# Shaping a nanobody against a fucosyltransferase

The target is 4-alpha-L-fucosyltransferase from Comamonas, possibly a single domain of it: MNTDIMRVEFSHHIDASEADAEGFYEYYYEYDIYRFTLGGLSLVVRSYSDTWEQASVLRLEEAGKSRPLQPKDLKMPLVQQAREHLQSLGKQELRWFNPRHARYDPL

Here is the starting nanobody, numbered sequentially along its chain: QVQLVESGGGLVQAGGSLRLSCAASGFIEGVWRMEWYRQAPGKEREGVAIIISGGHGTRYADSVKGRFTISRDNAKNTVYLQMNSLKPEDTAVYYCNVNVNLDEGNTADYWGQGTQVTVSA

Co-folded model of the target and the binder:
Amino acid sequence: MNTDIMRVEFSHHIDASEADAEGFYEYYYEYDIYRFTLGGLSLVVRSYSDTWEQASVLRLEEAGKSRPLQPKDLKMPLVQQAREHLQSLGKQELRWFNPRHARYDPL
Amino acid sequence: QVQLVESGGGLVQAGGSLRLSCAASGFIEGVWRMEWYRQAPGKEREGVAIIISGGHGTRYADSVKGRFTISRDNAKNTVYLQMNSLKPEDTAVYYCNVNVNLDEGNTADYWGQGTQVTVSA
Repeated sequence: MNTDIMRVEFSHHIDASEADAEGFYEYYYEYDIYRFTLGGLSLVVRSYSDTWEQASVLRLEEAGKSRPLQPKDLKMPLVQQAREHLQSLGKQELRWFNPRHARYDPL
Repeated sequence: QVQLVESGGGLVQAGGSLRLSCAASGFIEGVWRMEWYRQAPGKEREGVAIIISGGHGTRYADSVKGRFTISRDNAKNTVYLQMNSLKPEDTAVYYCNVNVNLDEGNTADYWGQGTQVTVSA
């Protein structure tokens, strides 16, 4: 039961317009997605390439459903292990949207 | 709630220089486009300079090319406008605009309060 090992999945994304003749983009988003899974529960985190030392929690996923993080979720082993993994990669500023405060708070 | 705070405006003689700054207060992420606009008395607001994230380019209004330079310090979430060889026609309130990616194609714009630049002959 408590011997599950957290799985980490990583993907790199570029979501951009076509460049025009001068090489200018109408939009350009470049970011990494980390998916941490432990015991059937997943935490999805995004980190933009131009601010690579920052990362934001996007959601929790369980059984094909997703929801935002709640304050009580911060103590979950999944969240704590994900934080440690991200910090080991040099992510120094970890945030999540706290619906109680209607703002991003430190993780 | 993100707030943009502009600074660096003021009164300067023609031929002089100013450096405008625009800093986001609080946490901001997903900034992909930062712009400076200006509005002179009795005129429509006009775009001055644009910078796209990831080093994918800058663009300038013809009236300021070669004199103004936009730059960004990602670590400070700050954008700058270096204004050289200023002319009286550059007199305006300068506004910072930041566009952020929220989720799955949704975006949001944030505007600063503006900073006055006055160039005397």

Every structure and outcome we will see is a model's prediction, and none has been checked by experiment.

## The loops around the target's Tyr48 and Asp50

In round one, the binder takes tyrosine in place of Gly54 in CDR2 and serine in place of Asn101 in CDR3, and it is predicted to bind more weakly. Gly54 only grazes the target's Asp50, while Asn101 rests against the target's Tyr29 and hydrogen-bonds to Tyr48. The variant has no reliable modelled pose, so we keep the starting design as the baseline.

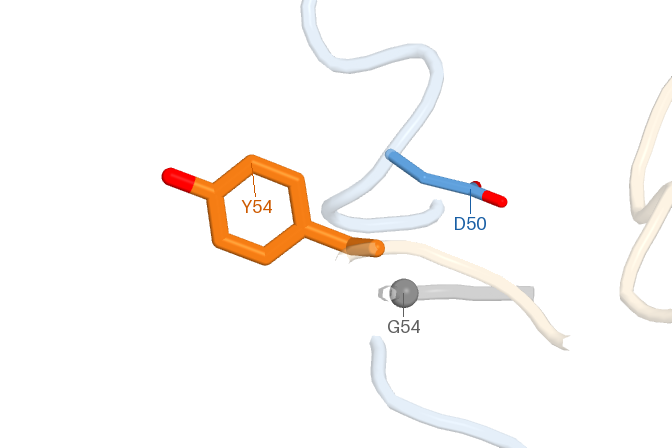
Tyrosine in place of Gly54 near the target's Asp50, with old side chains gray, new ones orange and target residues blue. Throughout, dashed lines are the polar contacts of just the one model drawn; the description keeps to bonds found in a majority of the models.

Round two puts tyrosine in place of Gly30 in CDR1, leucine in place of Ile52 in CDR2 and histidine in place of Asn101. This design is predicted to bind much more tightly. Where glycine hardly reaches the target, Tyr30 lies against its Tyr29, Tyr48 and Asp50, hydrogen-bonding to the last. His101 keeps asparagine's contacts and adds the target's Tyr31, and Leu52 meets the target's Phe24 as isoleucine does. Rings with polar edges plausibly suit this tyrosine-rich surface, though the pose also shifts. All three changes enter the baseline.

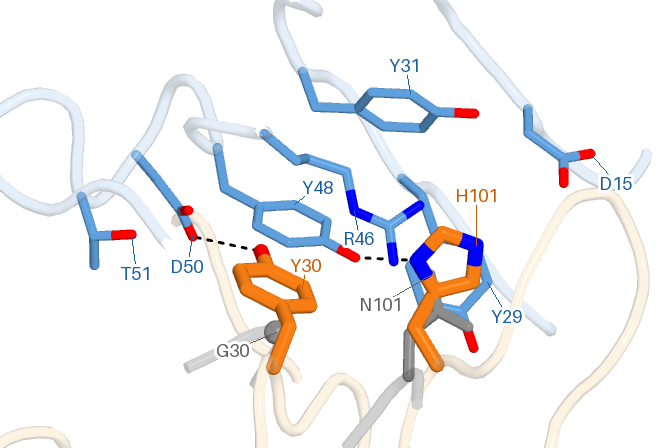
Histidine in place of Asn101 and tyrosine in place of Gly30, with the target's Tyr29, Tyr31, Tyr48 and Asp50.

With aspartate in place of Tyr30 and arginine in place of Ser53 in CDR2, round three is predicted to bind more weakly. Asp30 forms a salt bridge with the target's Arg46 but gives up the ring's contacts. Arg53 trades serine's hydrogen bond to the target's Asp50 for a salt bridge. The new charge pairs apparently cannot make up for the ring.

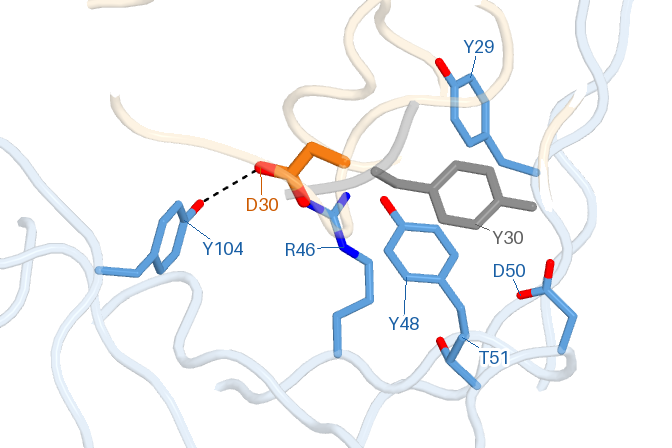
Aspartate in place of Tyr30, with the target's Tyr29, Arg46, Tyr48 and Asp50.

Round four tries glycine in place of Tyr30 and lysine in place of His101, and the prediction is much weaker binding. Both rings that meet the target's Tyr29 and Tyr48 are gone, and no dependable pose remains to show new contacts.

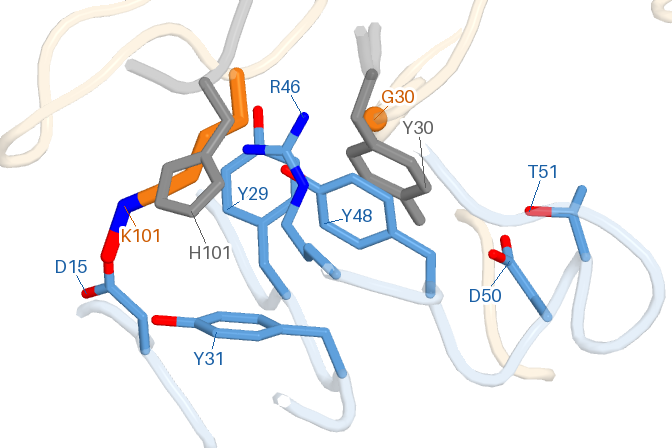
Lysine in place of His101 and glycine in place of Tyr30, with the target's Tyr29, Tyr31 and Tyr48.

Round five combines tryptophan in place of Phe27 in CDR1, leucine in place of Tyr30 and tyrosine in place of Leu102 in CDR3. It is predicted to bind more weakly. Trp27 stays beside the target's Phe97 and Tyr104 and reaches Pro68. Leu30 still covers the target's Tyr29 and Tyr48, but has no hydroxyl for Asp50. The backbone hydrogen bond from binder position 102 to the target's Arg46 also goes, so lost polar contacts may be the cost.

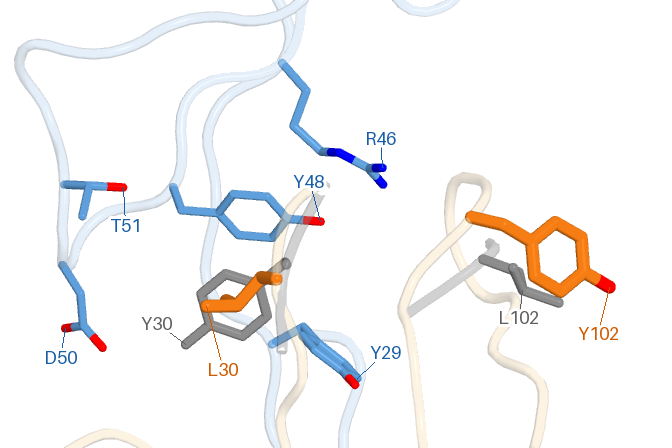
Leucine in place of Tyr30 and tyrosine in place of Leu102, with the target's Tyr29, Arg46, Tyr48 and Asp50.

In round six we have glycine in place of Tyr30, leucine in place of Ile50 in CDR2 and asparagine in place of His101, a design predicted to bind much more weakly. It sheds both rings and reshapes a side chain that meets the target's Phe24. With no trustworthy pose, we cannot apportion the loss.

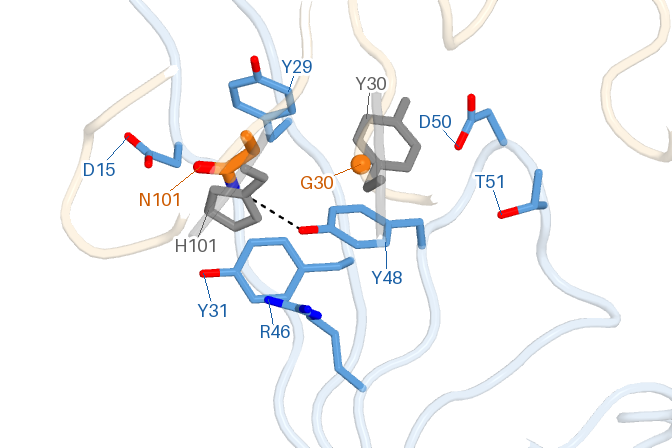
Asparagine in place of His101 and glycine in place of Tyr30, with the target's Tyr29, Tyr48 and Asp50.

## CDR3 and the neighbouring loops

Round seven brings arginine in place of Ser53 and alanine in place of Gly105 in CDR3, and the binder is predicted to bind more tightly. Arg53 again replaces a hydrogen bond to the target's Asp50 with a salt bridge, this time with Tyr30 intact. Gly105's backbone bond to the target's Asp15 gives way to alanine's contact with Tyr27. The charge pair, the added methyl group or both could be responsible, and both changes join the baseline.

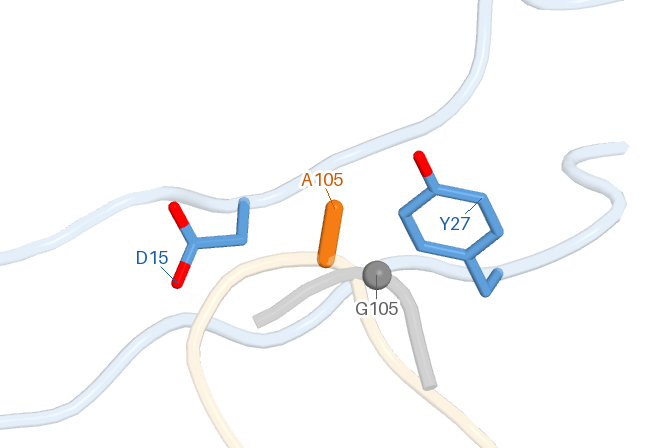
Alanine in place of Gly105, with the target's Asp15 and Tyr27.

For round eight, take glycine in place of Tyr30, arginine in place of His101 and phenylalanine in place of Glu104 in CDR3. The result is predicted to bind much more weakly. Gly30 merely brushes the target's Tyr29 and Tyr48. Arg101 forms a salt bridge with the target's Asp15 but loses Tyr31 and Tyr48. Phe104 finds no lasting partner where glutamate has only faint ones, and the pose shifts.

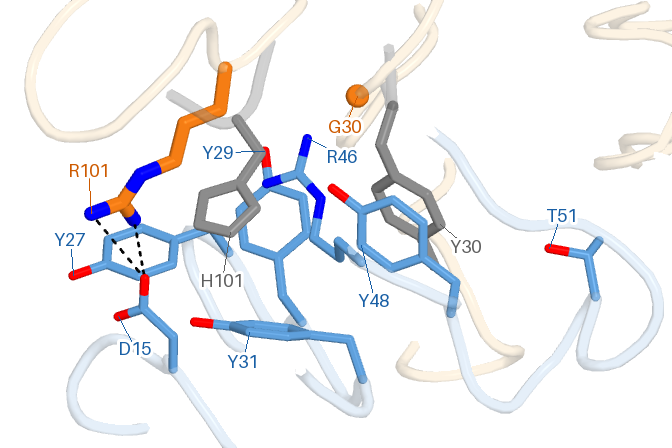
Arginine in place of His101 and glycine in place of Tyr30, with the target's Asp15, Tyr29, Tyr31 and Tyr48.

Round nine, with leucine in place of Tyr30 and valine in place of Asp103 in CDR3, is predicted to bind more weakly. Val103 settles against the target's Phe97 and Tyr104, whereas aspartate only skims Arg46. But Leu30 again misses the target's Asp50, and the binder's Ala105 and Thr107 lose their contacts. The new hydrophobic contact seems insufficient compensation.

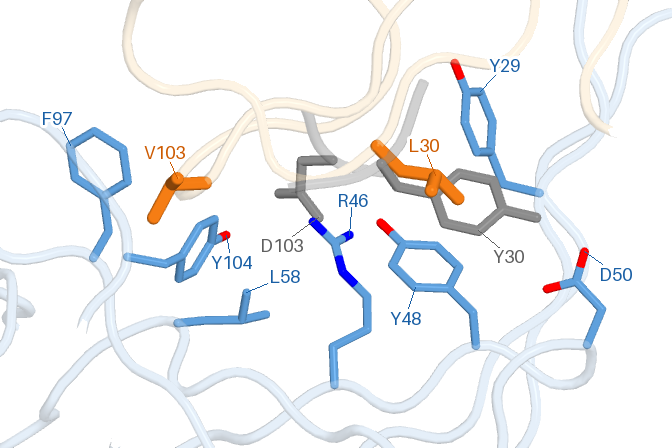
Leucine in place of Tyr30 and valine in place of Asp103, with the target's Tyr48, Asp50, Phe97 and Tyr104.

Round ten uses valine in place of Tyr30, lysine in place of Leu52 and aspartate in place of Arg53. Predicted binding is much weaker. Val30 keeps the target's Tyr29 and Tyr48 but not Asp50, and Lys52 scarcely meets the Phe24 ring that leucine lies against. Asp53 puts a negative charge beside the target's Asp50, probably turning attraction into repulsion.

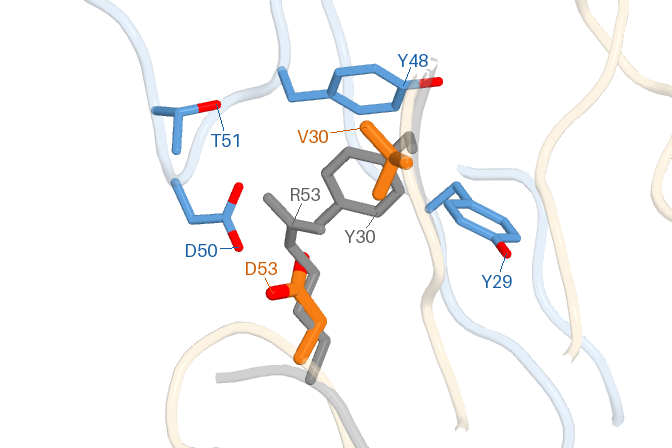
Valine in place of Tyr30 and aspartate in place of Arg53, with the target's Tyr29, Tyr48 and Asp50.

## The target's Phe97 and Asp50

With threonine in place of Phe27 and glutamine in place of Arg53, round eleven is predicted to bind much more weakly. Thr27 keeps the target's Phe97 and loses Tyr104. Gln53 holds the target's Asp50 by a neutral hydrogen bond instead of a salt bridge, and the binder's Ala105 leaves the target's Tyr27. Any of these losses could contribute.

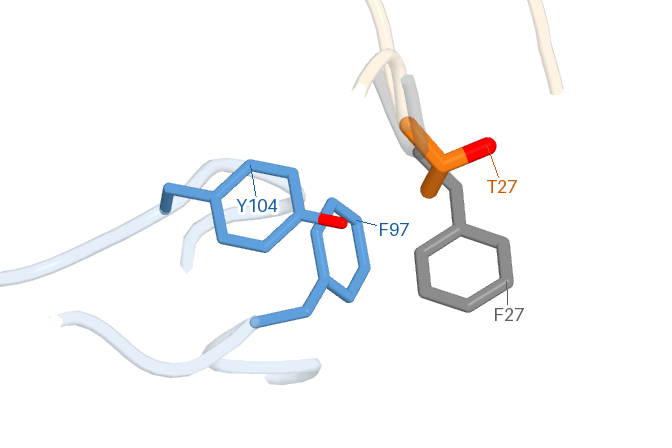
Threonine in place of Phe27, with the target's Phe97 and Tyr104.

Round twelve puts glutamate in place of Phe27 and lysine in place of Arg53. It is predicted to bind about as tightly as the baseline, which stays as it is. Glu27 likewise keeps only the target's Phe97, but Lys53 preserves the salt bridge to Asp50. That suggests the charge at 53 matters more than the ring at 27, although both positions differ from the previous round.

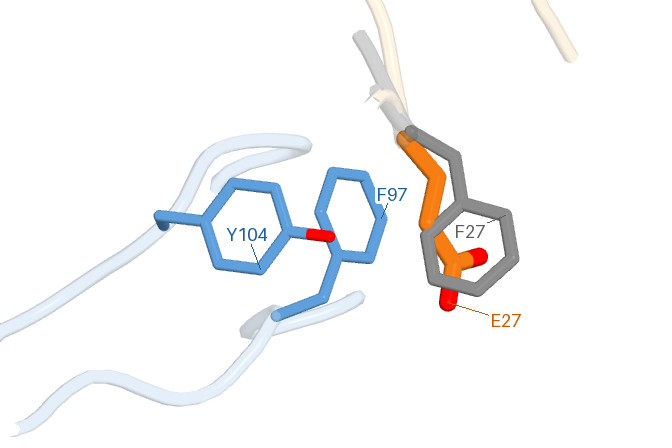
Glutamate in place of Phe27, with the target's Phe97 and Tyr104.

## The surface around the target's Tyr29

Round thirteen has glutamate in place of Tyr30 and serine in place of Asn99 in CDR3, and is predicted to bind much more weakly. Glu30 abandons the ring's contacts for the target's Arg46 and Tyr104, while the binder's Glu29 loses its own salt bridge to that arginine. The two acids may be competing for one partner. Ser99 also lacks asparagine's hydrogen bond to the target's Tyr29.

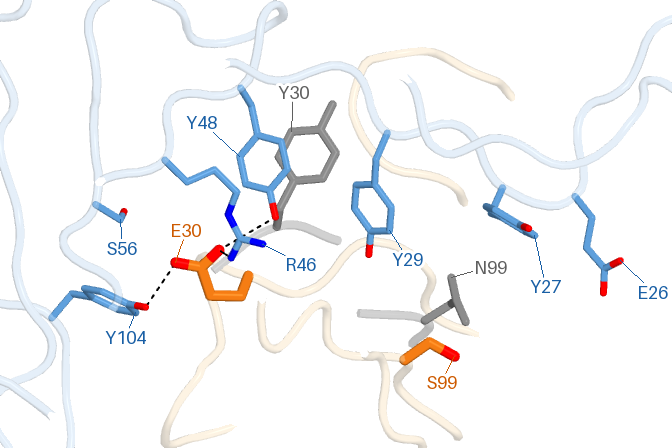
Glutamate in place of Tyr30 and serine in place of Asn99, with the target's Tyr29, Arg46, Tyr48 and Tyr104.

Arginine in place of His101 and phenylalanine in place of Glu104 make up round fourteen, which is predicted to bind more weakly. Phe104 now reaches the target's Leu58 and Arg59. Arg101 pairs with the target's Asp15, but loses Tyr31 and Tyr48 and sits near the like charge of Arg46. Notice that round eight differs only in having glycine at 30 and suffers a larger predicted loss, which isolates a contribution from Tyr30.

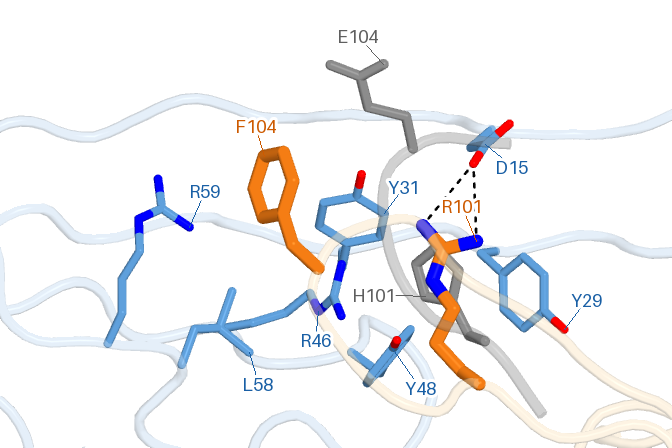
Arginine in place of His101 and phenylalanine in place of Glu104, with the target's Asp15, Arg46, Leu58 and Arg59.

Round fifteen restores three starting residues, with glycine in place of Tyr30, asparagine in place of His101 and glycine in place of Ala105. We get much weaker predicted binding. Asn101 still hydrogen-bonds to the target's Tyr48 but misses Tyr31, and the glycines make only glancing contact. Less of the target's aromatic surface is covered, a likely reason for the drop.

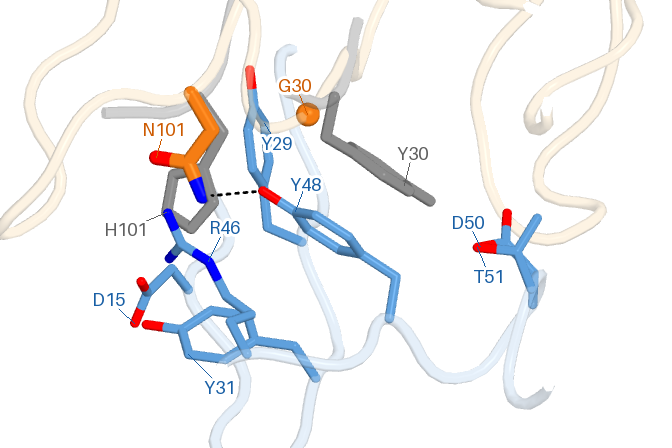
Asparagine in place of His101 and glycine in place of Tyr30, with the target's Tyr29, Tyr31, Tyr48 and Asp50.

In round sixteen, serine in place of Phe27 and serine in place of Thr107 in CDR3 give a design predicted to bind more tightly. Ser27 keeps the target's Phe97 and drops Tyr104, while Ser107 has less contact with the target's Tyr29 than threonine does. These contacts do not explain the gain. Both serines go into the baseline.

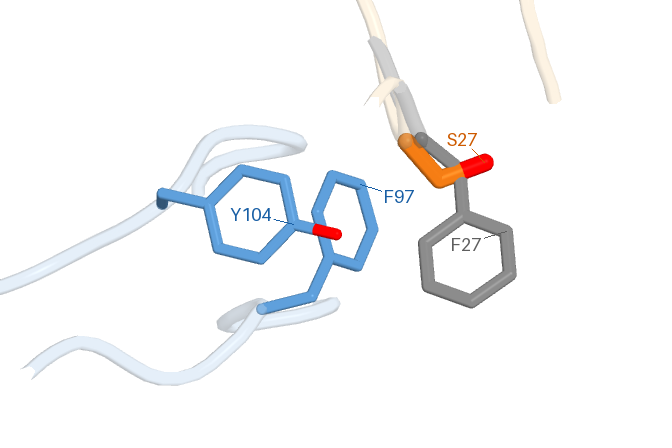
Serine in place of Phe27, with the target's Phe97 and Tyr104.

Round seventeen sets asparagine in place of His101, arginine in place of Glu104 and asparagine in place of Ala105. The binder is predicted to bind much more weakly. Asn101 keeps the target's Tyr29 and Tyr48 but loses Tyr31, and Arg104 has no stable partner. Asn105 leaves the target's Tyr27 for Asp15 and a hydrogen bond to Tyr31. Polar contacts may be a poor substitute here for close packing.

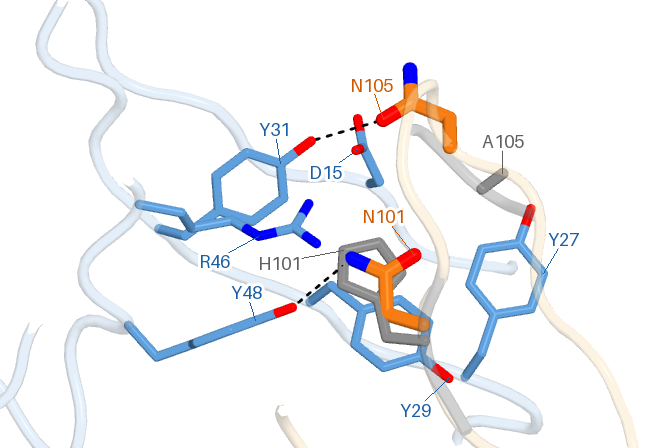
Asparagine in place of both His101 and Ala105, with the target's Asp15, Tyr27, Tyr29 and Tyr31.

## What the target wants from a binder

Our best design comes from round sixteen and carries Ser27, Tyr30, Leu52, Arg53, His101, Ala105 and Ser107. It has a confidently modelled interface and is predicted to bind much more tightly than the start.

Its sequence is: QVQLVESGGGLVQAGGSLRLSCAASGSIEYVWRMEWYRQAPGKEREGVAIILRGGHGTRYADSVKGRFTISRDNAKNTVYLQMNSLKPEDTAVYYCNVNVHLDEANSADYWGQGTQVTVSA

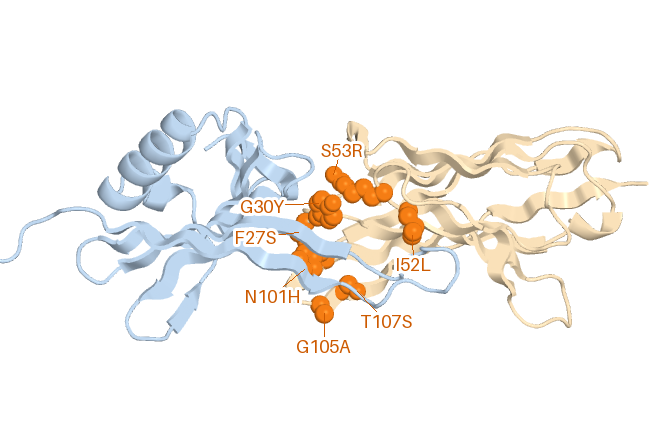
The final complex, with the target pale blue, the binder pale orange and side chains that differ from the start as orange spheres.

Above all, the predictions favor two rings against the target's Tyr29 and Tyr48. The binder's Tyr30 combines packing with a hydrogen bond to the target's Asp50, while His101 bonds to the target's Tyr48 and reaches Tyr31. Every design that gives up either ring has weaker predicted binding, though always alongside other changes.

They also favor arginine, or perhaps lysine, at binder position 53 opposite the target's Asp50, and alanine at 105 against the target's Tyr27. Position 27 needs no ring, and serine serves there. Around these, the binder's Ile50 and Leu52 offer hydrophobic contact to the target's Phe24, and Asn99 hydrogen-bonds to the target's Tyr29. Three binder residues are never varied and persist in the models: Trp32 against the target's tyrosines, Glu29 paired with its Arg46, and Arg59 paired with its Asp20 and Glu22.

What the predictions argue against is glycine, an aliphatic side chain or an acid at binder position 30, an acid facing the target's Asp50, and a positive charge at binder position 101 beside the target's Arg46. On this surface, a new salt bridge appears not to be worth the loss of a well-seated ring.